# Nanobody substitutions at an alphaproteobacterial esterase

The target is an esterase from Alphaproteobacteria, possibly a single domain of it: MLDLIGSILPRRQSSDWASAVEAIRAGAAFLAQGASYSYLRARSLMAGPRLFQDEGFGFALKICKWEGFAVAAQDLILMIEAEVRPHLPADPKARAAGLAELYRTVLAAEELPEHRKERGWDDVIEEFDRRLEVYMDKPPLKPDAISIATALRLLDHAPIDSAVREADKMMVVNNVAFRFIDYQSTLRKRIDLVAFARQLSDRMVAVS

The starting nanobody, numbered sequentially along the chain: EVQLVESGGGLVQAGGSLRLSCVASGIIDDSKFLAWYRQPPGNERDWVATIKREYIKYADSVKGRFTVSRDNAKNTLYLQMNSLEPEDTATYYCWDINRNIWGQGTLVTVSS

All structures and binding effects here are model predictions, not experimental findings.

## The helical face around F59

The first design combines F33->W in CDR1 with T50->Q in CDR2. Binder F33 rests on target A60, I63 and P159, and T50 on target F59. The predicted binding verdict is steady, so the starting sequence remains the current lead. W33 trades P159 for F59, and Q50 hydrogen-bonds to the backbone of target G56, while binder K52 and N98 lose contacts with the target's H157–D161 loop. Gains on the helix may offset losses on the loop.

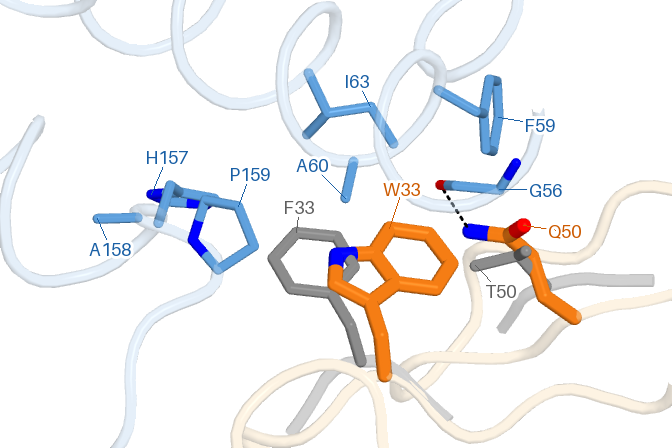
F33->W and T50->Q near target G56, F59, A60, I63 and P159, with old side chains gray, new ones orange and target residues blue. Only one of the repeated predictions is pictured each time, with dashes for its possible hydrogen bonds; the description keeps to bonds found in a majority of the models.

K57->G removes a CDR2 lysine that touches target F59 and forms a salt bridge with E114, but also lies near the like-charged K62. The modelled complex appears more stable, and this design becomes the current lead. Glycine only grazes F59, which binder W47 now packs against. Relief from repulsion or crowding probably outweighs the lost salt bridge.

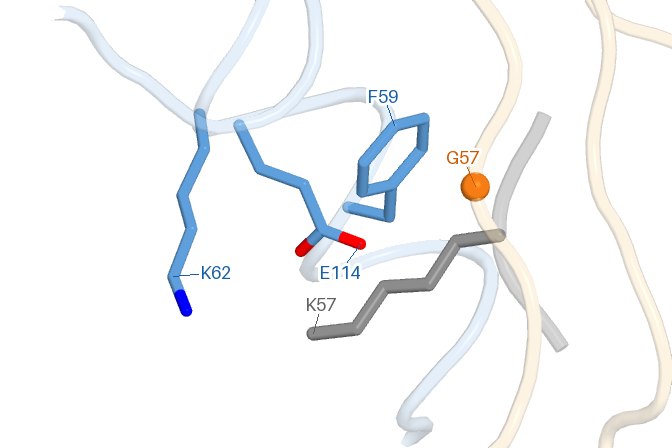
K57->G beside target F59, K62 and E114.

## CDR1 and CDR3 at the P159 loop

Next, F33->M is paired with R99->Y. In the current lead, F33 contacts target A60, I63, H157 and P159, while R99 in CDR3 just brushes target D161. This variant is predicted to be a far weaker binder. It has no reliable pose, so contacts cannot explain the drop or assign it to either substitution.

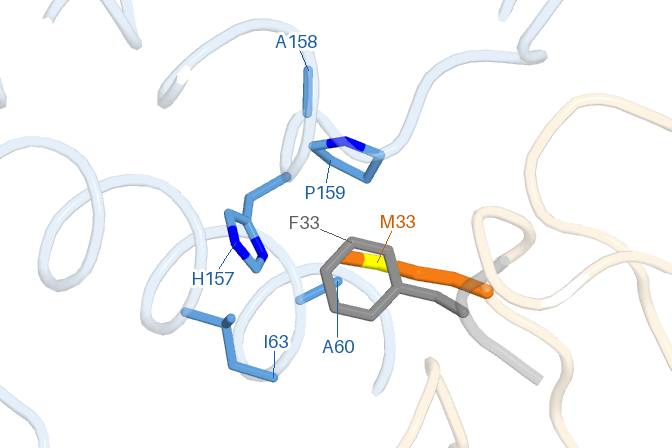
F33->M among target A60, I63, H157 and P159.

F33->V with N98->H changes the same phenylalanine and a CDR3 asparagine. Binder N98 lies against target P159 and I160, hydrogen-bonds to the backbone of A158 and I160, and pairs backbone to backbone with D161. Predicted binding worsens sharply. Again the model cannot place the binder with confidence, and either substitution could be responsible.

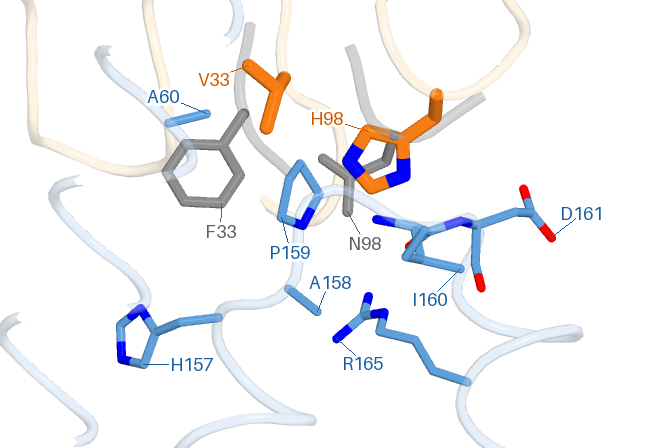
N98->H and F33->V beside target A60 and the H157–D161 loop.

N98->Y alters that hydrogen-bonding asparagine alone. The computed complex appears much less stable than the current lead. Y98 touches target P159, I160 and D161, but the hydrogen bonds are gone, and binder W95 leaves target L51. The ring may be too bulky to let CDR3 sit close to the loop.

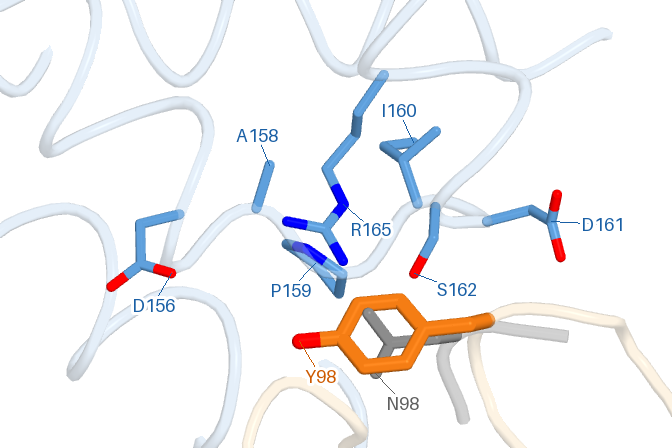
N98->Y against target A158, P159, I160 and D161.

## CDR2 near F59 and H157

G57->F puts a ring in place of the binder glycine that skims target F59. The variant is expected to bind far more weakly. No dependable pose emerges, leaving the cause uncertain. Since glycine outperforms both lysine and phenylalanine, this position may have little room, or may need a flexible backbone.

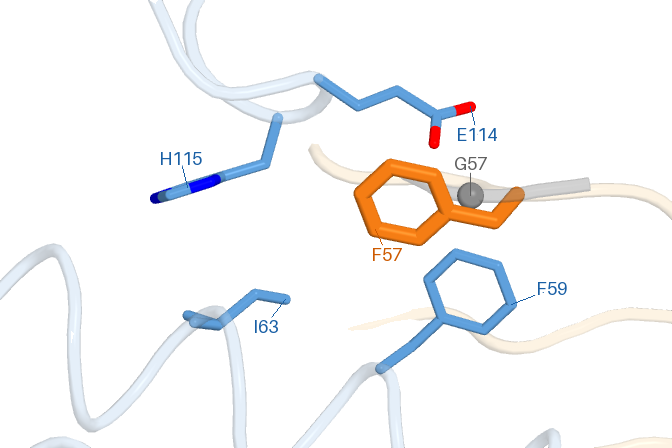
G57->F near target F59, I63, E114 and H115.

K52->Y replaces a CDR2 lysine that touches target H157 and hydrogen-bonds to the backbone of D156. Predicted binding improves, and Y52 joins G57 in the current lead. Tyrosine keeps both interactions, adds a hydrogen bond to H157 and packs against target I63. It probably suits a site that offers a nonpolar surface for the ring and polar partners for the hydroxyl.

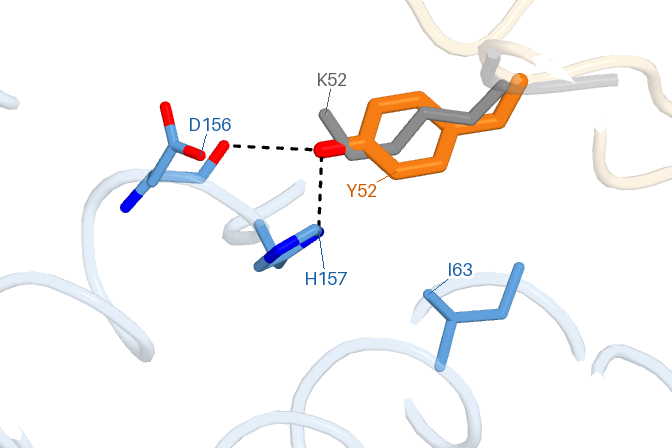
K52->Y with target I63, D156 and H157.

## The loop backbone at I160 and D161

F33->L and N98->I come together. Binder F33 spans target A60, I63, H157 and P159, while N98 lies along P159 and hydrogen-bonds to the backbone of I160 and D161. The predicted complex appears about as stable as the current lead, which stays. Both new side chains contact target F57, with L33 retaining A60 and P159 and I98 leaving the loop. Binder K32 gains a salt bridge to target D161, and Y52 adds contacts with H157 and P159. These may compensate for the lost hydrogen bonds and a few contacts lost elsewhere.

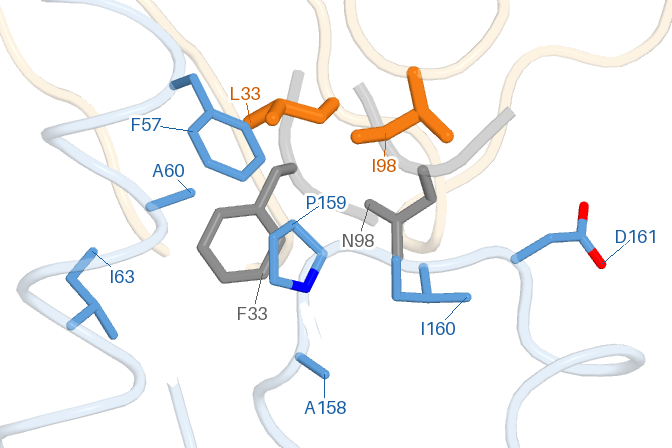
F33->L and N98->I near target F57, A60, P159, I160 and D161.

N98->S shortens the residue lying along target P159–D161. In the model, this variant is probably as good a binder as the current lead, and N98 is retained. Serine keeps the I160 contact and the backbone pairing with D161, though not the hydrogen bond to I160. That bond therefore seems dispensable when a small residue preserves the close approach.

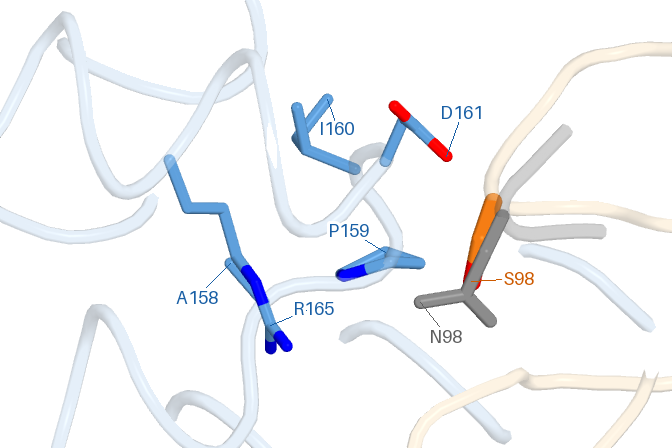
N98->S beside target P159, I160 and D161.

N98->F exchanges the same loop-binding asparagine for a nonpolar ring. The predicted verdict is worse binding. F98 touches target I160 and D161 without hydrogen bonds, and binder F33 shifts from target I63 and H157 to G56 and F57. As with tyrosine, an aromatic side chain here seems to disturb the surrounding fit.

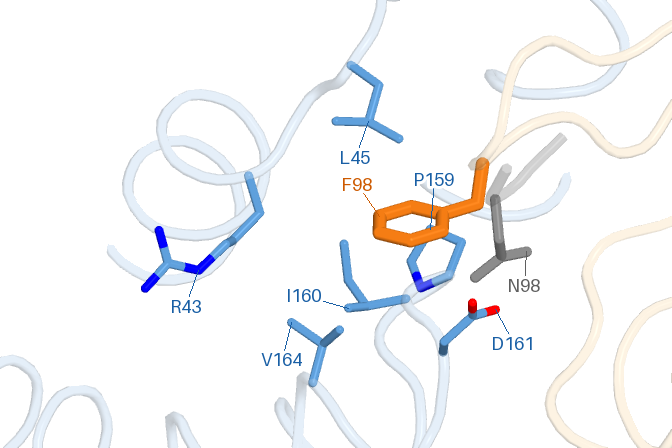
N98->F near target P159, I160 and D161, with the old binder overlaid on the new pose.

## The I63 and H115 patch

Y55->K replaces a CDR2 tyrosine resting on target I63 and H115. The modelled complex appears less stable than the current lead. Lysine retains both contacts but brings its positive charge near target R116, and repulsion is the likely cost.

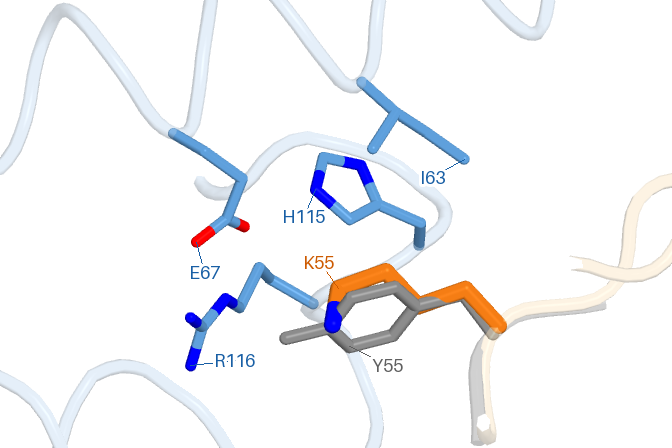
Y55->K near target I63, H115 and R116.

Y55->L with R99->A changes that tyrosine and the binder arginine at the fringe of target D161. This variant is predicted to bind about as well, and the current lead is unchanged. L55 still covers I63 and H115, and A99 makes no lasting contact. Neither the ring nor the arginine looks essential, although the pair could hide opposing effects.

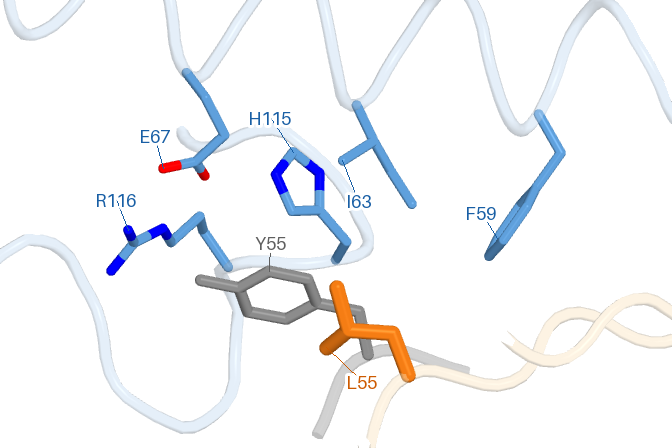
Y55->L near target F59, I63, H115 and R116.

## The surface from F57 to H157

I97->A trims a CDR3 isoleucine that packs against target F57. Predicted binding worsens greatly. Alanine makes no consistent contact, binder F33 and Y52 both lose target I63, and framework Y37 loses its hydrogen bond to target G56. These wider losses suggest that isoleucine helps seat the whole binding face.

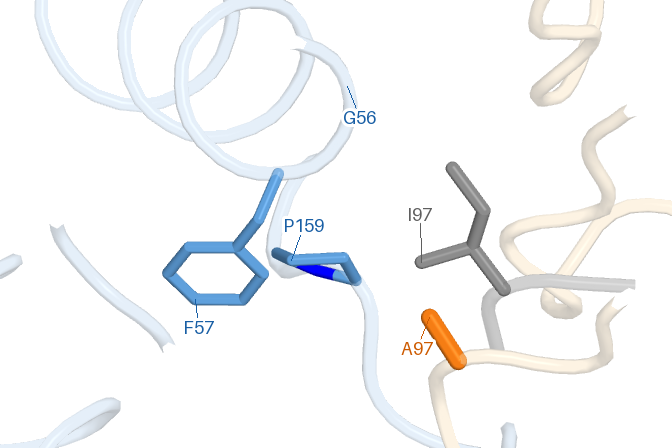
I97->A beside target G56, F57 and P159.

F33->Y is combined with Y55->A. Binder F33 touches target A60, I63, H157 and P159, and Y55 touches I63 and H115. The computed complex appears more stable, and both substitutions enter the current lead. Y33 keeps all four packing partners and adds a hydrogen bond to the H157 backbone, while A55 makes only glancing contact. The new bond is a plausible reason, but neither substitution is tested alone.

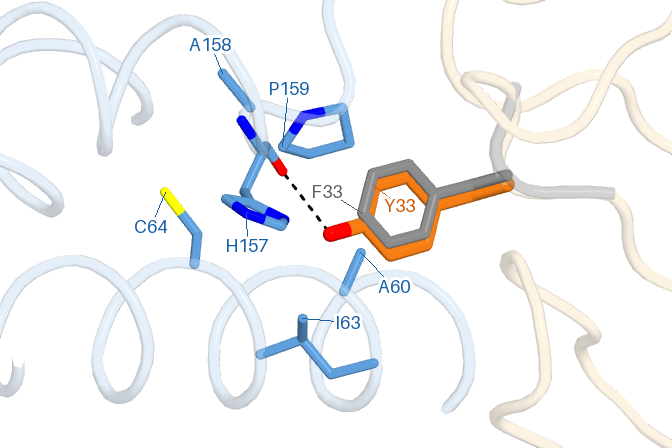
F33->Y among target A60, I63, H157 and P159.

Y33->F with Y52->K restores two starting residues, replacing tyrosines that each pack on target I63 and H157 and hydrogen-bond to H157. Versus the current lead, this variant is predicted to be much the weaker binder. F33 keeps the packing but lacks the hydrogen bond. K52 bonds to target D156 and H157 but misses I63. The tyrosines appear valuable together, and A55 is not enough without them.

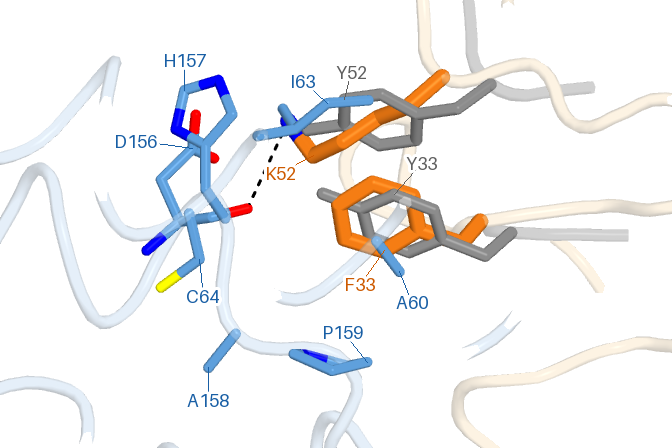
Y33->F and Y52->K around target I63, D156, H157 and P159.

## What the esterase asks of a binder

The best design carries F33->Y, K52->Y, Y55->A and K57->G: EVQLVESGGGLVQAGGSLRLSCVASGIIDDSKYLAWYRQPPGNERDWVATIYREAIGYADSVKGRFTVSRDNAKNTLYLQMNSLEPEDTATYYCWDINRNIWGQGTLVTVSS

Its interface is modelled with confidence, and its predicted binding is far better than that of the starting nanobody.

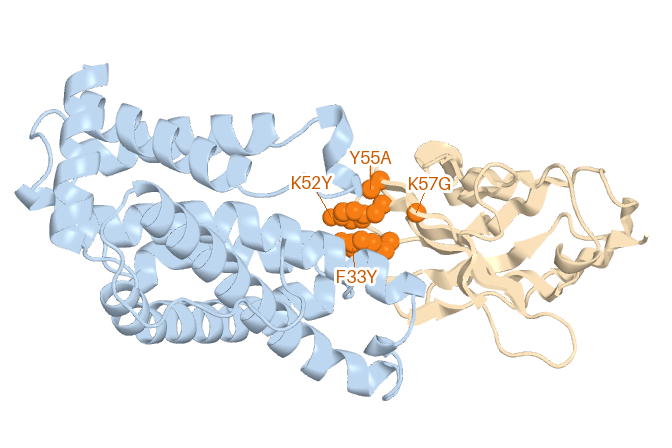
The final complex, with the target pale blue, the binder pale orange and side chains that differ from the start as orange spheres.

The predictions favor tyrosines at binder positions 33 and 52, with rings against target I63 and hydrogen bonds to H157. They also favor glycine at 57, asparagine or serine at 98 for backbone pairing with target D161, and isoleucine over alanine at 97, even though I97 is not among the final model's direct contacts. Position 55 appears to accept a small, neutral residue.

Unchanged residues complete the modelled interface. Binder Y37 hydrogen-bonds to target D54 and G56, while W47, T50, W95 and N100 pack on target E55, F59, L51 and A47, respectively. Binder R53 and E54 form salt bridges with target D156 and R119.

The predictions argue against aromatic residues at binder position 98, long or bulky side chains at 57, and positive charge at 55, next to target R116.